# An antibody Fv against a bacterial TNase-like protein

An arginine on one of the target's helices lay where the heavy and light chains of the starting antibody met, with side chains from both gathered around it. The target was a bacterial TNase-like domain-containing protein, and the binder was an Fv of 222 residues. Every structure and outcome described here was computed, and none was tested by experiment.

Target sequence: MDGRGLGAFVERVSDGDTLELVYSLEFGIVRRARARLIGVDTAETFGRAPGSTERVDGERQAAFVRDWVAAGVTPPRQAWPFVALVHGADKYGRDLVDLVRVRDGRSLVADLVAAFPSVAQGARLAGSG

Starting design: VH: QVQLQQSGAELVKPGASVKLSCKASGYFTDDAHFYWVKQRPGQGLEWIGEIFNSKDYANFNEKFKSKATLTVDKSSSTAYMQLSSLTSEDSAVYYCTRGPPAAYWGQGTLVTVSA VL: DIQMTQSPASLSVSVGETVTITCRASENINNQVAWYQQKQGKSPQLLVYATSKLGDGVPSRFSGSGSGTQYSLKINSLQSEDFGSYYCQHYFNTPFTFGGGTKLEIK

Modelled complex:
């Protein structure tokens, strides 16, 4: 099914593919959700040695996502600066999402994959050799 | 949005050290990392190194590894670069930035090393 | 280290012309290239990243293209505020080296 668009605010970027969101629902209801970016797998930072390649890559990817989100909340402030496109949930209760930035229509997944092609699911296997 | 405010110009003698600062303000600034760029008068840009705010880990261009020391103060969202054993070759404008890609740049700090 | 060879080193052009600046990387950088504009006495500003993605607020007369080792920045219908220096930078691995720059002067 096509992703459903919900007005969204980003409370936290946990790592490059994991976010804490607040959605605007019908009838003035808001919902907090843990979300994972659909179709990407950023490098892992938790449990990795400081300065390791995987840790450094993961921190750069997370920093990109944080800066991407920050650019979307330029004054005047909107209550819902993003549209979350929700594509279901995983077995751990995280929504599978992309974010669209309201001010310019850009997709987070698209911009992240463009900036760091290795984060696309399956890309690391395709590039092995 | 993010803004980067750098410390003011420095006039120093050869052999001295100087410590430059870069304060970030805006969203998510306590989790962001910084990198530094050198530009000598009339010349291009050189990448110096980076520091990861969350872990205080620094990574350097080999050219600058013995020249620059990077630190961060998370409580004030301020990155620091100390340049040691200054020579005339260190006279430059020094920029702090976020990235890569570097979407946000400080205004630059001019360092002049003069006998 | 990956070297970025930028050309031309300088251009003298008129308002309204179209300009192309190129960068060649010494090895494949997988589209991880950015372009910056620096006006005299000012900080660099991001124009393009990921080869072709425009930076925030950048006019559409700027565009980037390329792949592998060959990359270009194009400025359509040059305006007087576009003079200054332009730099490419790869961010594939450290160090994140810059091209040598292109000084764009108004004829």
């Amino acid at each position: 099914m096509d992703g459903r668009g919900l007005g969204a605010f980003v409370e936290r970027v946990s790592d490059g593919d994991t976010l804490e969101l607040v959605y605007s629902l019908e009838f003035g209801i808001v919902r907090r959700a843990r979300a994972r970016l659909i179709g990407v797998d950023t490098a892992e930072t938790f449990g990795r040695a400081p300065g390791s390649t995987e840790r450094v890559d993961g921190e750069r990817q997370a920093a990109f996502v944080r800066d991407w989100v920050a650019a979307g909340v330029t004054p005047p402030r909107q209550a819902w600066p993003f549209v979350a496109l929700v594509h279901g949930a995983d077995k751990y209760g995280r929504d599978l999402v992309d974010l669209v930035r309201v001010r310019d229509g850009r997709s987070l997944v698209a911009d992240l994959v463009a900036a760091f092609p290795s984060v696309a699911q399956g890309a690391r296997l395709a590039g092995s050799g | 949005q993010v803004q980067l405010q750098q410390s003011g110009a420095e006039l120093v003698k050869p052999g001295a050290s100087v410590k430059l600062s870069c304060k970030a303000s805006g969203y998510f600034t306590d989790d962001a990392h910084f990198y530094w760029v050198k530009q000598r008068p009339g010349q291009g840009l050189e990448w110096i190194g980076e520091i990861f705010n969350s872990k205080d880990y620094a990574n350097f261009n080999e050219k600058f590894k013995s020249k620059a020391t990077l630190t961060v103060d998370k409580s004030s969202s301020t990155a620091y670069m100390q340049l040691s054993s200054l020579t005339s070759e260190d006279s430059a404008v020094y920029y702090c930035t976020r990235g890569p890609p570097a979407a946000y740049w400080g205004q630059g700090t001019l360092v002049t090393v003069s006998a | 280290d990956i070297q970025m060879t930028q050309s031309p080193a300088s251009l003298s052009v008129s308002v309204g012309e179209t300009v192309t600046i190129t960068c060649r990387a010494s090895e494949n950088i997988n589209n991880q290239v950015a372009w910056y504009q620096q006006k005299q006495g000012k900080s660099p500003q991001l124009l393009v990243y990921a080869t072709s993605k425009l930076g925030d607020g950048v006019p559409s007369r700027f565009s980037g293209s390329g792949s592998g080792t060959q990359y270009s920045l194009k400025i359509n219908s040059l305006q007087s505020e576009d003079f200054g220096s332009y730099y490419c930078q790869h961010y594939f691995n450290t160090p994140f080296t810059f091209g040598g720059g292109t000084k764009l002067e108004i004829k």

That arginine was Arg60. Binder residues carry the prefix H: or L: for the heavy or light chain, and residues without a prefix belong to the target. Numbering runs sequentially along each chain and follows no antibody scheme. Each design added one mutation to the parent, the best design up to that point, and was compared with it.

## The heavy-chain loops H1 and H2

The first design changed H:Tyr27 to Val in CDR-H1, where the tyrosine lay against the helical residues Ala70 and Val73. With this mutation, engagement with the target was predicted to be impaired, and the parent was kept. The variant could not be placed reliably on the target, so its contacts were unknown. Valine is hydrophobic but short, and it probably could not cover the patch that the ring had reached.

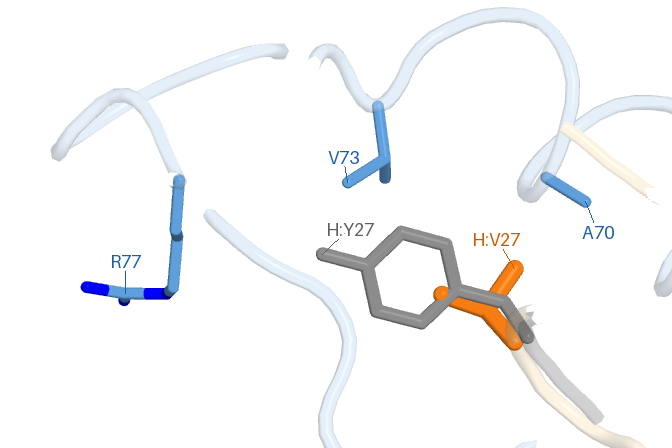
H:Tyr27 to Val near Ala70, Val73 and Arg77, with the old side chain in gray, the new one in orange and target residues in blue. In every panel, a dashed line is a polar contact in that particular model; only those that persist from model to model count as bonds in the text.

In CDR-H2, H:Phe52 to Ile replaced a ring that rested on Val56, Glu59 and Arg60. The change greatly decreased the predicted affinity and was dropped. No trustworthy binding geometry emerged. A flat ring can lie across a valine and the aliphatic stems of charged side chains at once, and branched isoleucine was probably the wrong shape for that stretch of helix.

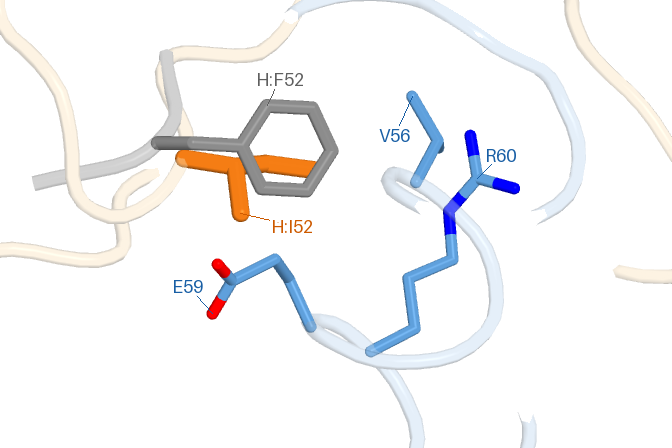
H:Phe52 to Ile beside Val56, Glu59 and Arg60.

Farther along the same loop, H:Tyr57 to Val removed a ring that touched Gly51 and Val56. The modeled complex suggested tighter binding, and this design became the parent. The valine met Pro50 instead of the tyrosine's partners. A compact side chain may have fitted this edge of the site more easily, although the contacts alone did not explain the gain.

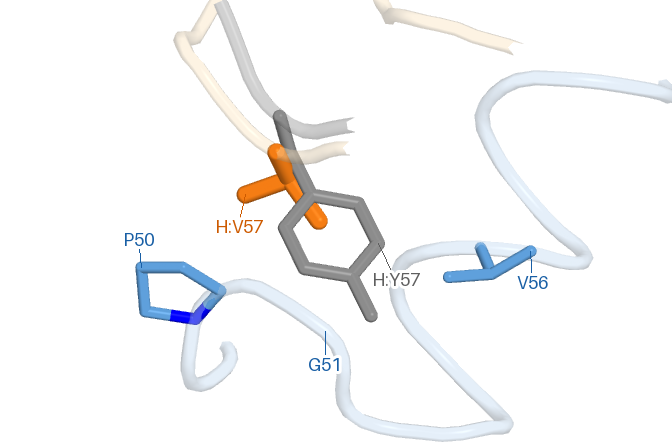
H:Tyr57 to Val among Pro50, Gly51 and Val56.

## The light chain around Arg106

L:Tyr49, a framework residue just before CDR-L2, packed against Phe64 and Ala115 and hydrogen-bonded to Arg106. Compared with the parent, the design carrying L:Tyr49 to Ile showed a large loss of predicted affinity and was set aside. Its position on the target was uncertain. Isoleucine kept the hydrophobic character but had neither an aromatic face nor a hydroxyl, and either absence could have mattered.

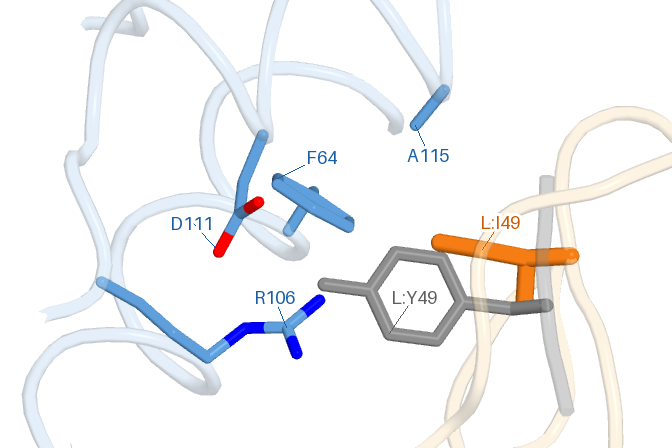
L:Tyr49 to Ile with Phe64, Arg106, Asp111 and Ala115.

The next design changed L:Tyr49 to Ala, leaving a methyl group where the tyrosine had bridged Phe64, Ala115 and Arg106. Engagement was expected to be severely impaired, so the tyrosine stayed. Again the complex had no dependable arrangement. Together, the two substitutions suggested that this position needed the reach and shape of tyrosine, which neither aliphatic residue supplied.

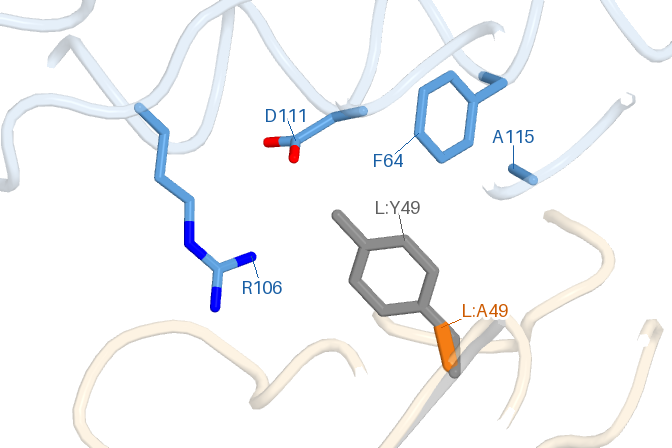
L:Tyr49 to Ala, laid onto the earlier design's pose, with Phe64, Arg106, Asp111 and Ala115.

L:Leu54 to Ile altered a CDR-L2 residue whose backbone hydrogen-bonded to Arg106. The change left the predicted affinity about the same and was not carried forward. Isoleucine made the same bond. Because the contact ran through the main chain, exchanging similar side chains probably made little difference to it.

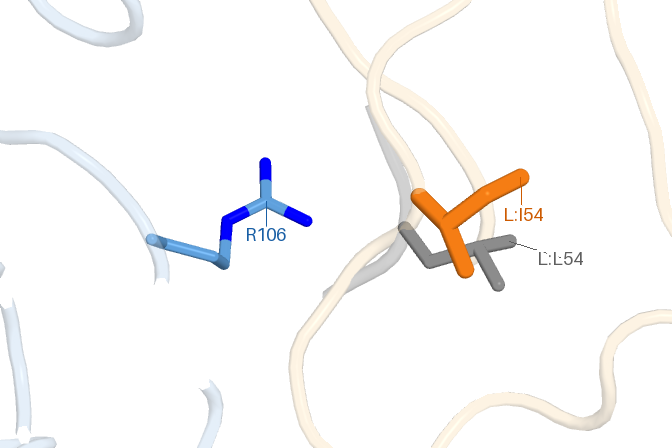
L:Leu54 to Ile next to Arg106.

## The CDR-L3 loop

L:Tyr91 to Trp enlarged a residue that had only grazed Ala115. The model suggested that this tightened binding, and the design became the new parent. The tryptophan packed against Ala115 and Phe116 and hydrogen-bonded to the backbone of Ala115. Elsewhere, L:Tyr49 lost its contact with Ala115, and H:Gln1 gained one with Thr74. The indole probably filled space that tyrosine had left open, while its NH offered a donor to the backbone carbonyl.

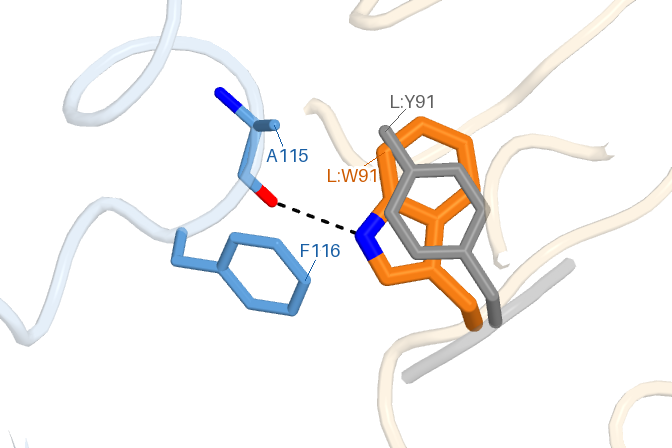
L:Tyr91 to Trp against Ala115 and Phe116.

L:Thr94 to Asp put a negative charge where the threonine had lightly brushed Arg60. Relative to the parent, this design showed a loss of predicted affinity and was discarded. The aspartate did form a salt bridge with Arg60. However, H:Glu50 had paired with that arginine in the starting design, and a second carboxylate may have cost more in desolvation and repulsion than it returned.

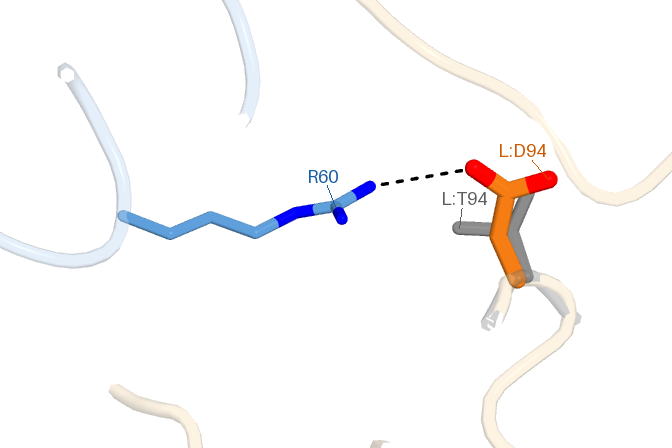
L:Thr94 to Asp beside Arg60.

L:Phe96 to Ile exchanged a ring that packed on Arg60 for a smaller, branched side chain. Engagement was predicted to be enhanced, and the mutation joined the parent. The isoleucine still lay against Arg60, while L:Thr94 gained a hydrogen bond to it. H:Asn59 now touched Val56, L:Lys53 packed on Asp111, and L:Asp56 no longer sat close to the like-charged Asp104. Removing the ring may have given the arginine more room and let both chains settle.

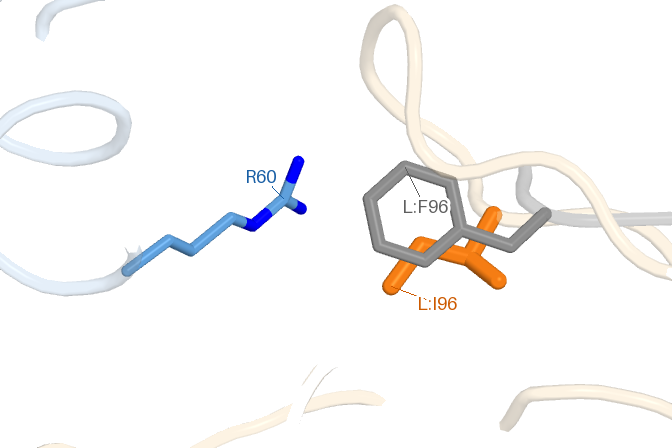
L:Phe96 to Ile at Arg60.

The following design changed L:Ile96 to Leu, moving the branch point of the side chain that lay against Arg60. This did not appreciably alter the computed affinity, and isoleucine was retained. Leucine made only glancing contact with the arginine, and H:Asn59 lost its contact with Val56. The earlier gain therefore seemed to owe more to shedding the bulky ring than to either of those contacts.

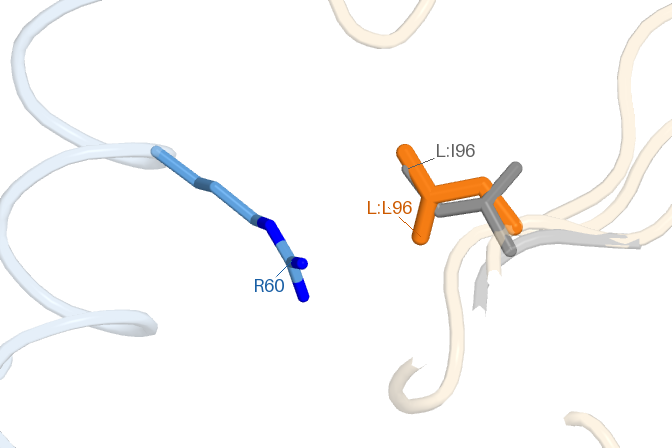
L:Ile96 to Leu at Arg60.

## CDR-H3 and the neighboring light-chain loops

In CDR-H3, H:Pro100 to Val replaced another residue that rested on Arg60. The modeled complex suggested essentially unchanged binding, so the parent stood. Valine kept that packing, although the backbone hydrogen bond from H:Gln1 to Ala70 and the salt bridge from H:Asp31 to Arg66 disappeared. A small nonpolar side chain appeared sufficient here, with no evident need for proline's rigidity.

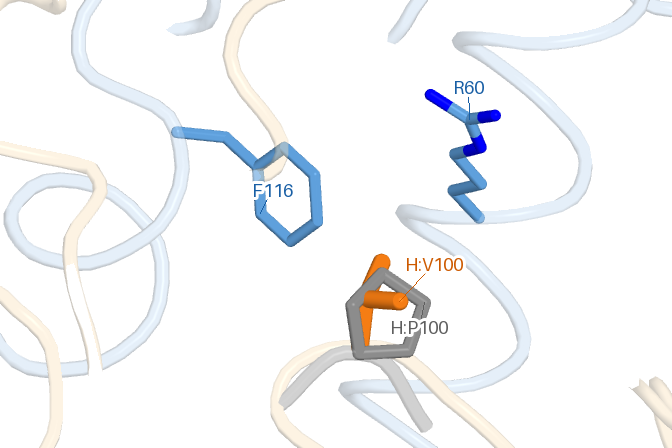
H:Pro100 to Val with Arg60 and Phe116.

L:Lys53 in CDR-L2 packed against Asp111 and Ala114 and formed a salt bridge with Asp111. The design carrying L:Lys53 to Ile showed no real change in predicted affinity and was not adopted. Isoleucine packed on Arg106 and Asp111, and L:Ala50 picked up Ala115. Along with the lysine's salt bridge, the design lost the hydrogen bond from L:Tyr49 to Arg106, the salt bridge from H:Asp31 to Arg66 and the contact of H:Phe28 with Glu11. New packing may have offset these losses, or the lost contacts may have contributed little.

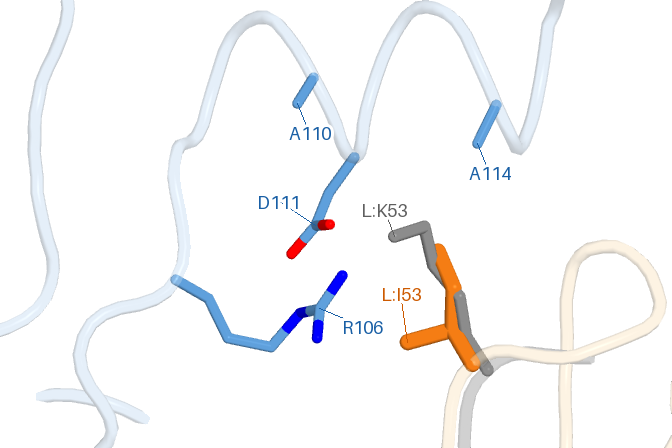
L:Lys53 to Ile among Arg106, Ala110, Asp111 and Ala114.

L:Thr94 to Asp was then made in the current parent, where the threonine hydrogen-bonded to Arg60. Engagement was predicted to be strongly impaired, and the threonine stayed. The aspartate again formed a salt bridge with Arg60, but the binder shifted on the target, and H:Phe28 came away from the strand residues Val10, Glu11 and Arg12. In both backgrounds, a neutral hydroxyl seemed to suit this spot better than an added charge, whose effect here reached a distant part of the interface.

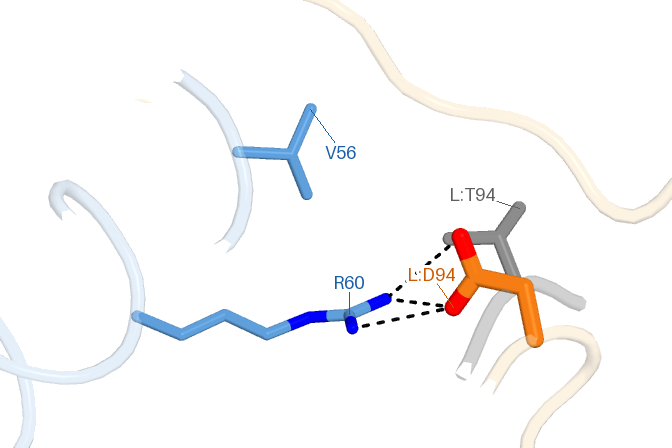
L:Thr94 to Asp with Val56 and Arg60.

L:Ala50 to Leu enlarged a CDR-L2 side chain that sat against Ala114. The change sharply decreased the predicted affinity and was rejected. No credible placement of the binder was found. Two alanines facing each other allow a close approach, and leucine probably held the loop away from the helix.

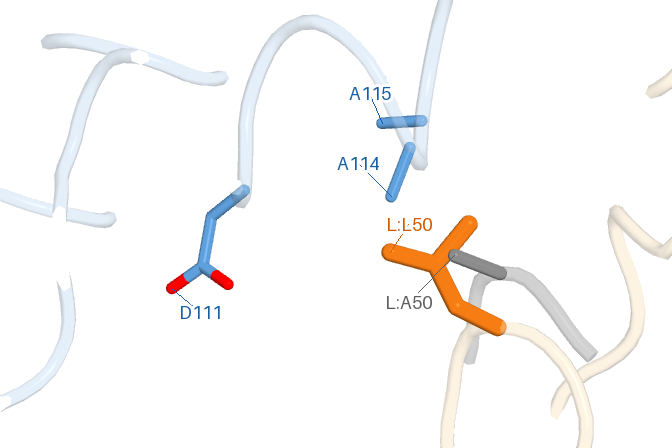
L:Ala50 to Leu near Asp111, Ala114 and Ala115.

## The end of CDR-H1

H:His33 to Ala trimmed a residue that had touched Arg60 at the start and by now rested on Ala63. The model suggested that binding was about the same, and the parent was kept. The alanine scarcely reached Ala63, H:Gln1 lost its backbone hydrogen bond to Ala70, and H:Phe28 lost Glu11. The imidazole apparently added little in this background.

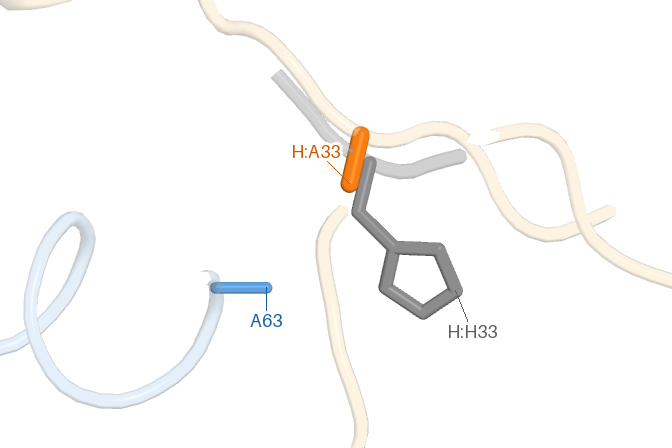
H:His33 to Ala beside Ala63.

H:Ala32 to Ser added a hydroxyl to a residue with no consistent target contact. Compared with the parent, the design showed no meaningful change in predicted affinity, and alanine was retained. The serine also had no lasting contact, which probably explained the neutral result.

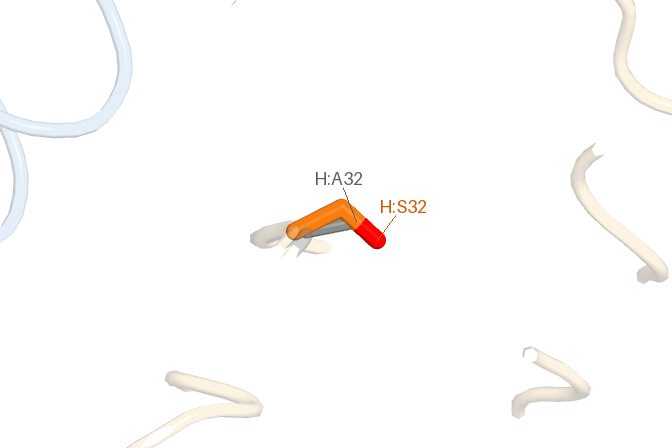
H:Ala32 to Ser, with no target residue close enough to be drawn.

## The whole interface

The best design combined H:Tyr57 to Val, L:Tyr91 to Trp and L:Phe96 to Ile. It was predicted to bind far better than the starting design, and its interface was modeled with confidence.

Final design: VH: QVQLQQSGAELVKPGASVKLSCKASGYFTDDAHFYWVKQRPGQGLEWIGEIFNSKDVANFNEKFKSKATLTVDKSSSTAYMQLSSLTSEDSAVYYCTRGPPAAYWGQGTLVTVSA VL: DIQMTQSPASLSVSVGETVTITCRASENINNQVAWYQQKQGKSPQLLVYATSKLGDGVPSRFSGSGSGTQYSLKINSLQSEDFGSYYCQHWFNTPITFGGGTKLEIK

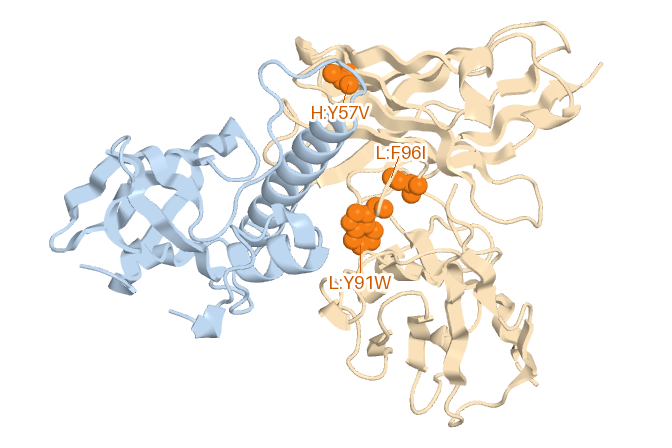
The whole final complex, with the target in pale blue, the binder in pale orange and the side chains that differ from the start as orange spheres.

For this target, the predictions favored aromatic side chains at four positions: H:Tyr27 over Ala70 and Val73, H:Phe52 across Val56, Glu59 and Arg60, L:Tyr49 against Phe64, and L:Trp91 on Ala115 and Phe116. They favored less bulk elsewhere, with valine at H:57, isoleucine or leucine at L:96, and alanine at L:50 facing Ala114.

Around Arg60, the favored arrangement was a salt bridge from H:Glu50, a neutral hydrogen bond from L:Thr94 and modest nonpolar packing from H:100 and L:96. H:Phe28 on the strand from Val10 to Val13, H:Asp31 with Arg12 and Arg66, H:Arg98 with Asp67, and L:Asp56 with Arg103 also formed part of the modeled interface, but these positions were never varied. H:32, H:33, H:100, L:53 and L:54 each tolerated the substitution tried.

The predictions argued against aliphatic replacements at H:27, H:52 and L:49, against bulk at L:50, and against aspartate at L:94, even though it formed a salt bridge with Arg60.